# Side-chain swaps in a nanobody designed against holo-[acyl-carrier-protein] synthase

The target was bacterial holo-[acyl-carrier-protein] synthase.

Target sequence: MEIGVDCIPISRFKNIEKNKNLLKKIFTEKEMEYCLKRKPSKQHFAVRFAAKEAILKALYPLNIILPLNQIEILNQEKTGQPYVNIKNLPKKLNIKLSLSHAGNMAIAHALIYK

Starting nanobody, numbered sequentially along the chain: QVQLQESGGGLVQAGGSLRLSCAGSGRTEDIYQMAWFRQAPGKEREFVSSIRLIFGTTVYRDSVKGRFTIARDNAANAVYLQMNSLKPEDTAVYYCAAIVDFFSSPYWGQGTQVTVSS

Predicted structure:
Amino acid sequence: MEIGVDCIPISRFKNIEKNKNLLKKIFTEKEMEYCLKRKPSKQHFAVRFAAKEAILKALYPLNIILPLNQIEILNQEKTGQPYVNIKNLPKKLNIKLSLSHAGNMAIAHALIYK
Amino acid sequence: QVQLQESGGGLVQAGGSLRLSCAGSGRTEDIYQMAWFRQAPGKEREFVSSIRLIFGTTVYRDSVKGRFTIARDNAANAVYLQMNSLKPEDTAVYYCAAIVDFFSSPYWGQGTQVTVSS
Repeated sequence: MEIGVDCIPISRFKNIEKNKNLLKKIFTEKEMEYCLKRKPSKQHFAVRFAAKEAILKALYPLNIILPLNQIEILNQEKTGQPYVNIKNLPKKLNIKLSLSHAGNMAIAHALIYK
Repeated sequence: QVQLQESGGGLVQAGGSLRLSCAGSGRTEDIYQMAWFRQAPGKEREFVSSIRLIFGTTVYRDSVKGRFTIARDNAANAVYLQMNSLKPEDTAVYYCAAIVDFFSSPYWGQGTQVTVSS
């Protein structure tokens, strides 16, 4: 069982919409669609970035390293609950995710188990 | 295609320091994460440290935190691993890795030997 946490200032994402090439390196098309239709978009990008970082921190004890845009953070339509989609994970793993923000900070917590 | 070359390995006494370098060539503008791994004889390759070029975020294996520092040299298109307070258990071949895109495996260097004597 592996755990990861990350916390990042939302303000780092103030102008992220202007850098389309950077967005594509970090986020999937579905993530960009979700975030960009919400105003302001910066907090939604920030919390997804924190989630990807938390997941990576939990993966590296398993000797797994992935591009950020291979870790897709989505929300359930009915509940809004966050969930993770990773296509090319070399092991079968369960990932639980909790996201929050307050003020200028986004935080994410990831739990990974078999 | 990306090619990586490690340097800076060698023999050092316990408590000493070494600085490893990883120089990239070829199509390097698409690299957005660089990492160091190490492999001791008879053991699996293990993660040591990484740096994300976005925001400069660094991550370390717990056993090296406070002793090792990863940093980027923007002028030389290189990544360094400063290794201080070296221990015999740090003895391994150290490999540099570059992460470029969704469809490709990491690019790996040839490795550089680090030997820490007691």

All structures and changes in binding were computed predictions, not measurements.

## 1. Position 103

Swapping phenylalanine 103 to glutamate in the binder's CDR3 was predicted to be beneficial. Phe103 had no stable contact, and Glu103 only grazed target Pro67 and Gln70, but binder Asp101 gained a salt bridge to target Lys25. The benefit may therefore have been indirect. This candidate became the working design.

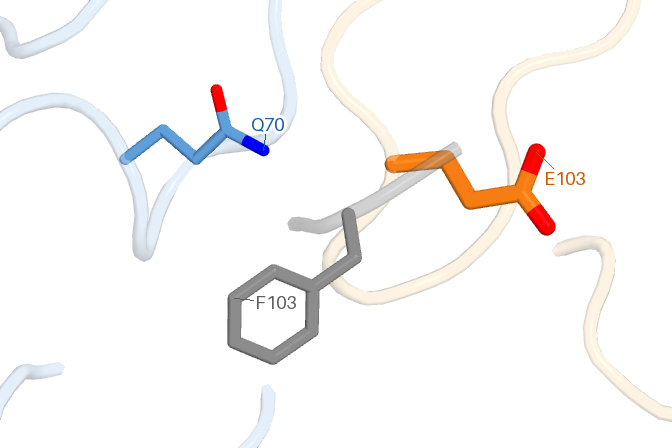
Phenylalanine 103 (old side chain, gray) to glutamate (new, orange), with target Gln70 (blue). The close-ups each come from a single predicted structure, whose polar contacts are dashed; the text counts only contacts that most of the models share.

## 2. Position 102

Changing phenylalanine 102 to leucine, also in CDR3, was predicted to be neutral and was not retained. The ring had rested against target Asn69, whereas leucine found no lasting partner. Binder Phe37 also lost its packing with target Asn63, so neither contact appeared essential.

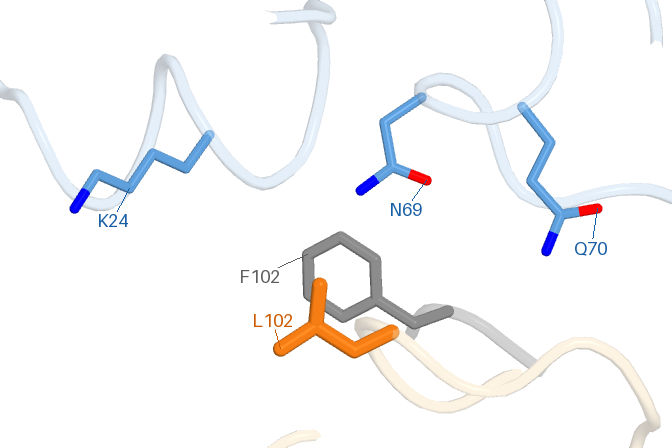
Phenylalanine 102 to leucine, with target Lys24, Asn69 and Gln70.

## 3. Positions 52 and 57

Two CDR2 swaps, arginine 52 to leucine and threonine 57 to arginine, were expected to give a stronger binder. Arg52 had formed a salt bridge with target Glu53 and a hydrogen bond with Tyr60. Leucine gave these up, kept the contact with target Leu68 and added Phe49, both suitable partners for a nonpolar side chain.

Where Thr57 had only brushed target Glu53, Arg57 formed a salt bridge with Asp6, despite the like charge of target Arg12 nearby. Either swap could have supplied the gain, and both were kept.

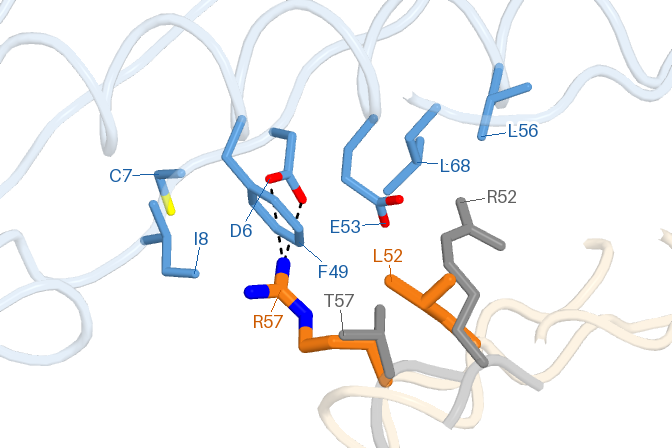
Arginine 52 to leucine and threonine 57 to arginine, with target Asp6, Phe49, Glu53 and Leu68.

## 4. Positions 54 and 103

Isoleucine 54 to leucine in CDR2, with glutamate 103 to isoleucine in CDR3, left predicted binding about the same. Both isomers at 54 lay against target Leu22 and Ile26, preserving the hydrophobic contact. Glu103 had by now shown a backbone hydrogen bond to target Gln70, which Ile103 merely grazed. Neither swap was adopted.

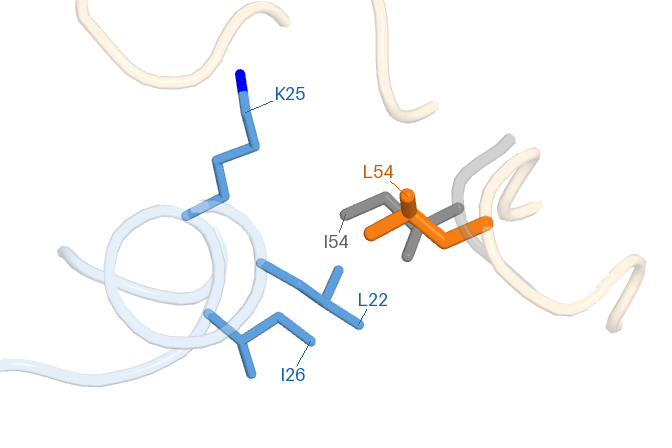
Isoleucine 54 to leucine, with target Leu22, Lys25 and Ile26.

## 5. Position 101

The CDR3 swap of aspartate 101 to glutamine was predicted to be neutral. Glutamine still lay against target Lys25 but could not form the salt bridge, suggesting that this charge pair contributed little. The working design kept aspartate.

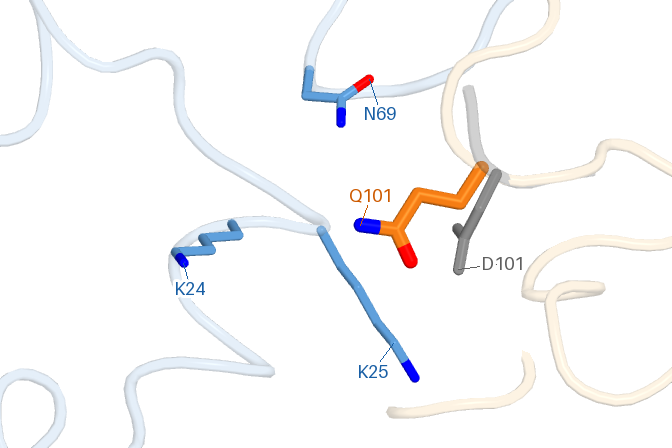
Aspartate 101 to glutamine, with target Lys24, Lys25 and Asn69.

## 6. Position 55

A candidate carrying phenylalanine 55 to histidine in CDR2 was expected to be a much weaker binder and was discarded. Phe55 had nestled among target Arg12, Phe13, Ile26 and Phe49. The histidine variant could not be placed reliably, leaving its contacts unknown, but a polar ring plausibly suited this largely hydrophobic pocket poorly.

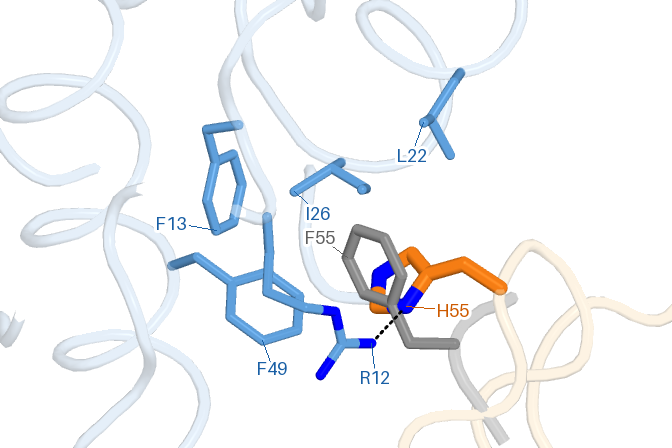
Phenylalanine 55 to histidine, with target Arg12, Phe13, Ile26 and Phe49.

## 7. Positions 55 and 101

Pairing phenylalanine 55 to methionine with aspartate 101 to glutamate had a neutral predicted effect. Methionine preserved the packing with target Phe13, Ile26 and Phe49 and made a backbone hydrogen bond to Arg12, suggesting that the pocket did not require a ring. Glu101 touched target Lys25 without the earlier salt bridge. Neither swap was kept.

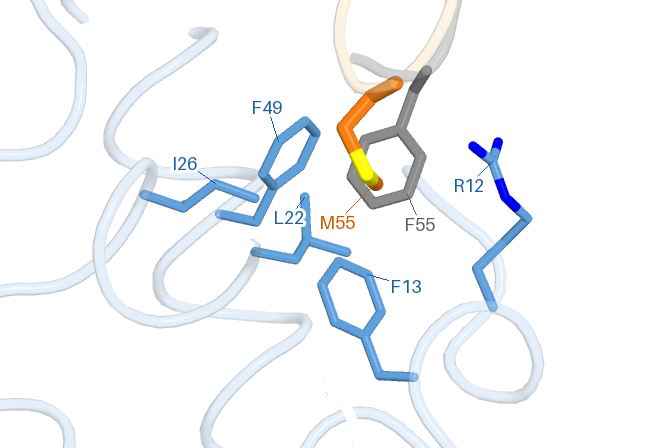
Phenylalanine 55 to methionine, with target Arg12, Phe13, Ile26 and Phe49.

## 8. Positions 35 and 55

Alanine 35 to proline in CDR1, combined with phenylalanine 55 to tyrosine, was predicted to be deleterious and was rejected. Position 35 only skimmed target Ile65 in either form. Tyr55 reached target Leu22 but lost Phe13 and Ile26, while binder Phe37 and Arg45 lost their contacts with target Asn63. The hydroxyl may have fitted the pocket poorly, or proline may have disturbed the backbone.

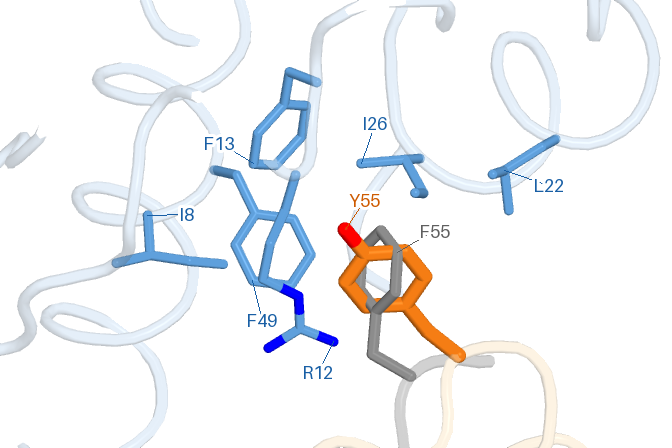
Phenylalanine 55 to tyrosine, with target Arg12, Phe13, Leu22, Ile26 and Phe49.

## 9. Positions 99 and 102

With isoleucine 99 to alanine and phenylalanine 102 to asparagine in CDR3, the candidate was expected to be a stronger binder. Ala99 kept target Pro67 but released Ile65, which binder Pro106 now met. Asn102 grazed target Gln70, where phenylalanine had lacked a stable partner in this model. Binder Asp101 traded its salt bridge with target Lys25 for a hydrogen bond to Asn69. The smaller side chains may have let the loop resettle, and both were carried forward.

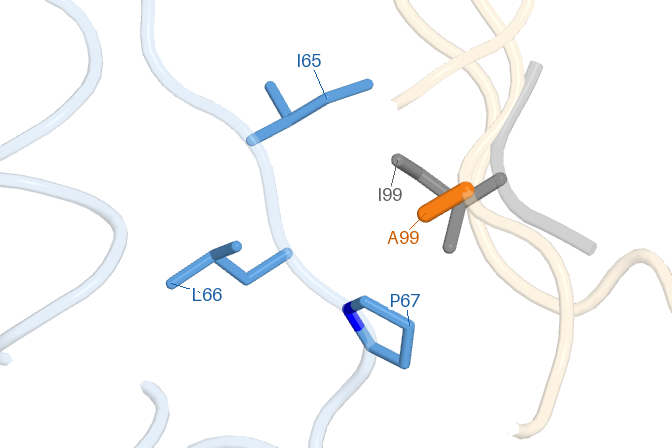
Isoleucine 99 to alanine, with target Ile65, Leu66 and Pro67.

## 10. Positions 101 and 102

Aspartate 101 to glutamate and asparagine 102 to glutamate were jointly predicted to be deleterious and were dropped. Glu101 lost the hydrogen bond to target Asn69 and scarcely reached Lys25, while position 102 still only grazed target Gln70. The lost bond, or added negative charge without a partner, could have been responsible.

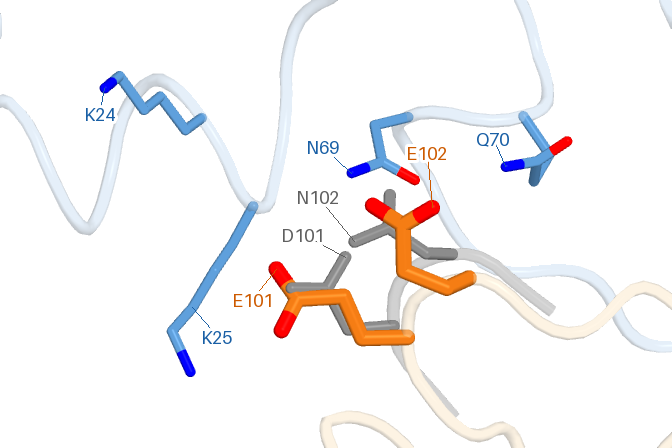
Aspartate 101 and asparagine 102 to glutamate, with target Lys25, Asn69 and Gln70.

## 11. Position 33

Shortening glutamine 33 to asparagine in CDR1 was predicted to be beneficial. Glutamine had hydrogen-bonded to target Tyr60, whereas asparagine lay against target Ile65 and bonded to the backbone of Leu66. The shorter amide apparently matched this target loop better, and it entered the working design.

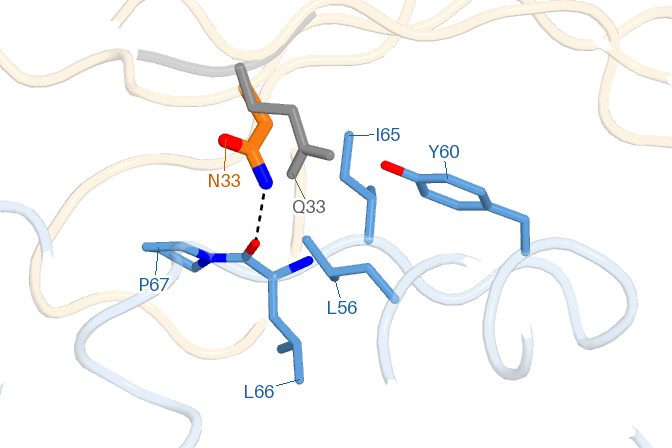
Glutamine 33 to asparagine, with target Tyr60, Ile65 and Leu66.

## 12. Position 50

Serine 50 to methionine in CDR2 was expected to yield a weaker binder. Methionine still touched target Tyr60 but lost serine's hydrogen bond to it. Binder Leu52 and Arg57 also lost their packing with target Phe49, and Leu52 met target Glu53 instead, suggesting that the added bulk displaced its neighbours. Serine was retained.

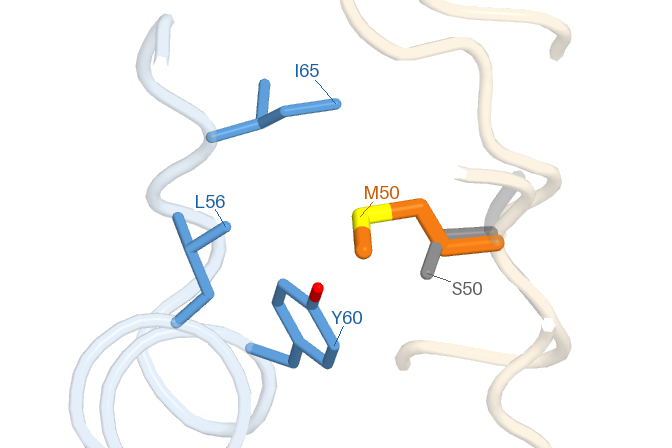
Serine 50 to methionine, with target Leu56, Tyr60 and Ile65.

## 13. Positions 33 and 57

Asparagine 33 to methionine, together with arginine 57 to tyrosine, was predicted to be strongly deleterious. Met33 kept target Ile65 but lost the bond to the Leu66 backbone. Tyr57 still packed against target Ile8 and Phe49, but replaced the Asp6 salt bridge with a hydrogen bond and lost the bond to the Cys7 backbone. Among other shifts, binder Ser50 lost its packing with target Tyr60. Polar contacts at either swapped site may have mattered, and both swaps were discarded.

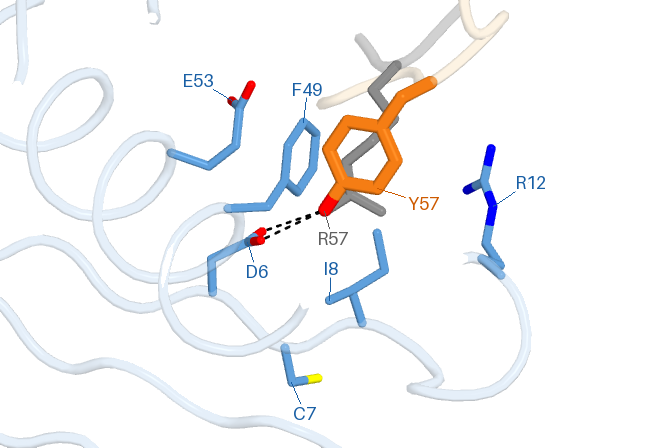
Arginine 57 to tyrosine, with target Asp6, Cys7, Ile8 and Phe49.

## 14. Positions 57 and 59

The candidate with arginine 57 to asparagine and valine 59 to isoleucine, both in CDR2, was expected to be a weaker binder and was set aside. Asn57 hydrogen-bonded to target Arg12 and kept Phe49 but no longer reached Asp6, Cys7 or Ile8. Ile59, like valine, lay against target Lys57 and Tyr60. Losing the long, charged arginine was thus the likelier cause, though it was not isolated.

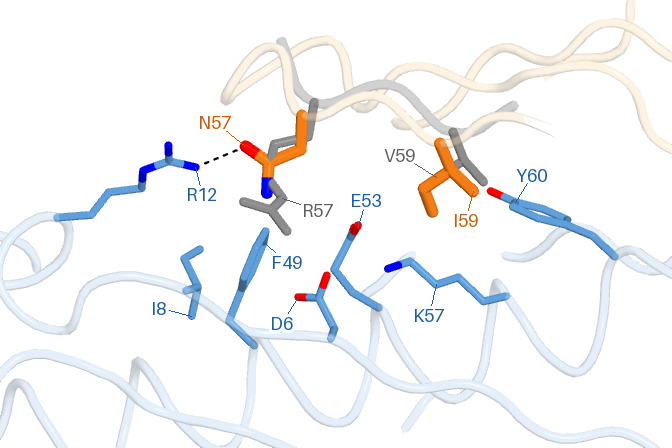
Arginine 57 to asparagine and valine 59 to isoleucine, with target Asp6, Arg12, Lys57 and Tyr60.

## 15. Positions 54 and 57

For isoleucine 54 to histidine with arginine 57 to proline, the predicted effect was strongly deleterious. His54 retained target Lys25 but lost the hydrophobic Leu22 and Ile26. Pro57 forfeited arginine's contacts, including the salt bridge to target Asp6, and only brushed Glu53. Either loss could have contributed, as could proline's constraint on the CDR2 backbone. The working design was unchanged.

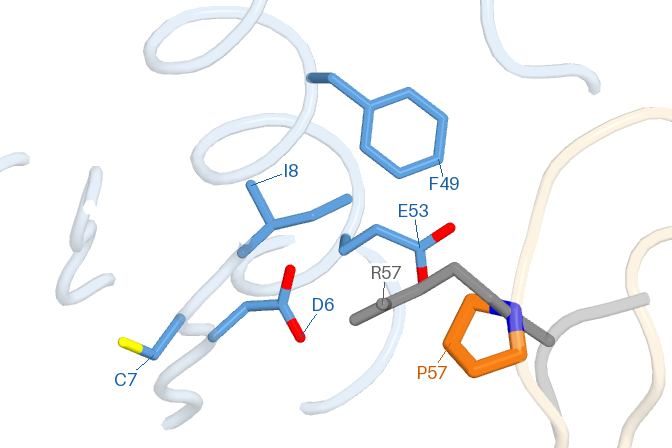
Arginine 57 to proline, with target Asp6, Cys7, Ile8 and Glu53.

## 16. Position 55

Enlarging phenylalanine 55 to tryptophan was predicted to be neutral. The indole kept target Arg12, Phe13, Leu22 and Phe49 and exchanged Ile26 for Ile8. The pocket seemed to accept a larger hydrophobic group without rewarding it, and phenylalanine stayed.

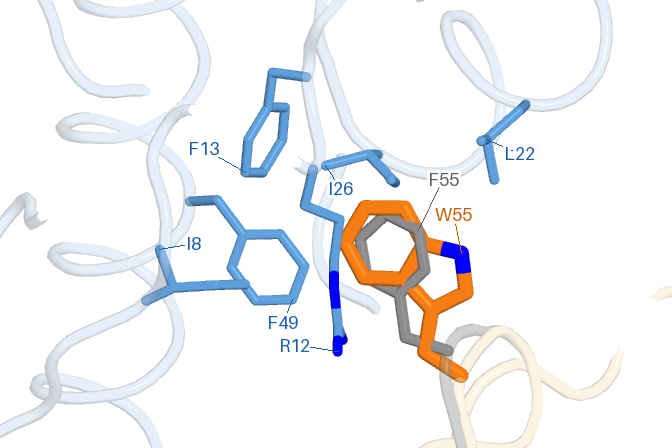
Phenylalanine 55 to tryptophan, with target Ile8, Phe13, Leu22 and Phe49.

## 17. Position 53

Swapping leucine 53 to phenylalanine in CDR2 was predicted to be beneficial, and the swap was kept. Neither residue made lasting contact with the target, and binder Arg57 lost its packing with target Phe49. The contacts did not explain the gain.

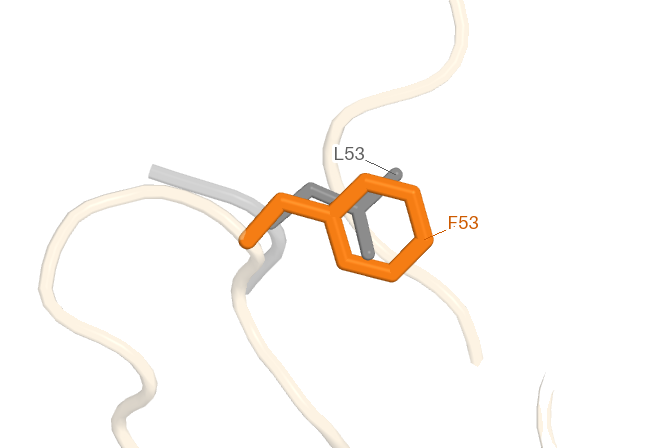
Leucine 53 to phenylalanine, with no target residue near enough to be drawn.

## 18. Position 55

Phenylalanine 55 to glutamine was expected to produce a much weaker binder and was rejected. The ring had contacted target Ile8, Arg12, Phe13 and Phe49, of which glutamine kept only Phe49. Binder Arg57 also lost its packing with target Ile8 and a salt bridge with Glu53, and approached the like charge of target Lys57. As with histidine, a polar group apparently could not replace the hydrophobic anchor.

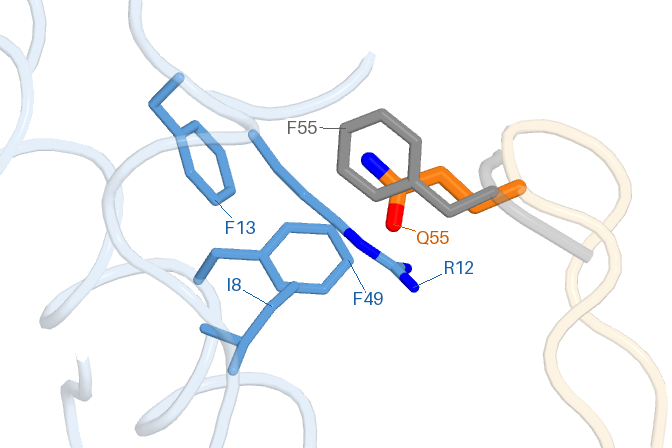
Phenylalanine 55 to glutamine, with target Ile8, Arg12, Phe13 and Phe49.

## 19. Positions 32 and 101

Tyrosine 32 to alanine in CDR1 and aspartate 101 to leucine in CDR3 were together predicted to be beneficial. Tyr32 had lain against target Lys25, whereas Ala32 met Pro67. Leu101 gave up aspartate's hydrogen bond to target Asn69 and took over the Lys25 contact, plausibly along the lysine's nonpolar stem. Binder Asn102 gained hydrogen bonding to target Asn69, while binder Glu103 lost its backbone bond to target Gln70. Neither swap could be credited alone, and both were kept.

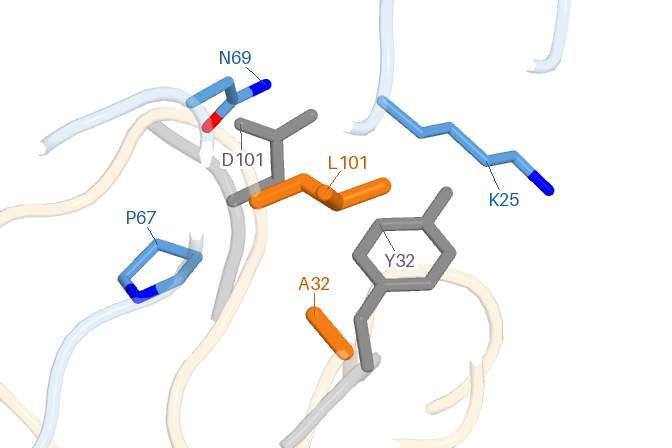
Tyrosine 32 to alanine and aspartate 101 to leucine, with target Lys25, Pro67 and Asn69.

## The final design and the target's preferences

Candidate 19 was the best overall and was expected to be a much stronger binder than the starting nanobody, with a confidently modelled interface. It had acquired Ala32, Asn33, Leu52, Phe53, Arg57, Ala99, Leu101, Asn102 and Glu103.

Final sequence: QVQLQESGGGLVQAGGSLRLSCAGSGRTEDIANMAWFRQAPGKEREFVSSILFIFGRTVYRDSVKGRFTIARDNAANAVYLQMNSLKPEDTAVYYCAAAVLNESSPYWGQGTQVTVSS

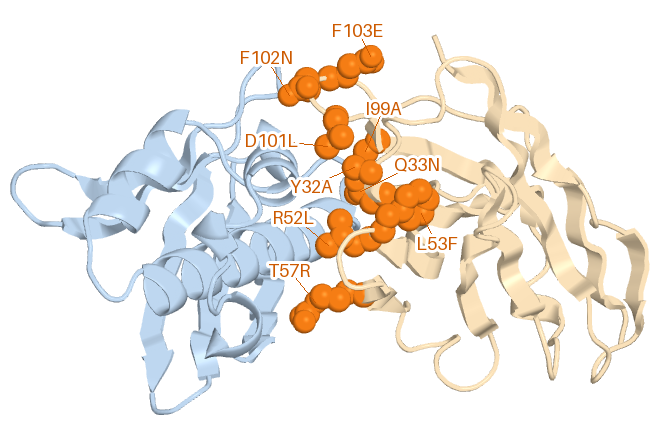
The final complex, with the target pale blue, the binder pale orange and side chains that differ from the start as orange spheres.

The predictions favored a hydrophobic centre in CDR2. Binder position 55 needed a large nonpolar side chain against target Phe13 and Phe49, with phenylalanine, tryptophan and apparently methionine all serving. Beside it, isoleucine or leucine at 54 covered target Leu22 and Ile26, and binder Leu52 met target Phe49 and Leu68. Phenylalanine was preferred at 53 for no evident reason.

Around this centre, the predictions favored polar groups of suitable reach: a long, positive Arg57 for target Asp6 and Glu53, a small Ser50 for target Tyr60, and a short Asn33 for the backbone of target Leu66. Paired swaps supported small residues at 32 and 99 beside target Pro67, leucine at 101 against target Lys25, and asparagine at 102 beside target Asn69. The binder's framework completed the interface, with Phe37 and Arg45 on target Asn63 and Phe47 on target Tyr60.

The clearest choices to avoid were histidine or glutamine at 55 and methionine at 50. Replacing Arg57 was disfavored in every combination tried. Met33, Pro35, His54, Tyr55 and adjacent glutamates at 101 and 102 also appeared in candidates predicted to bind more weakly, although their separate effects remained unresolved.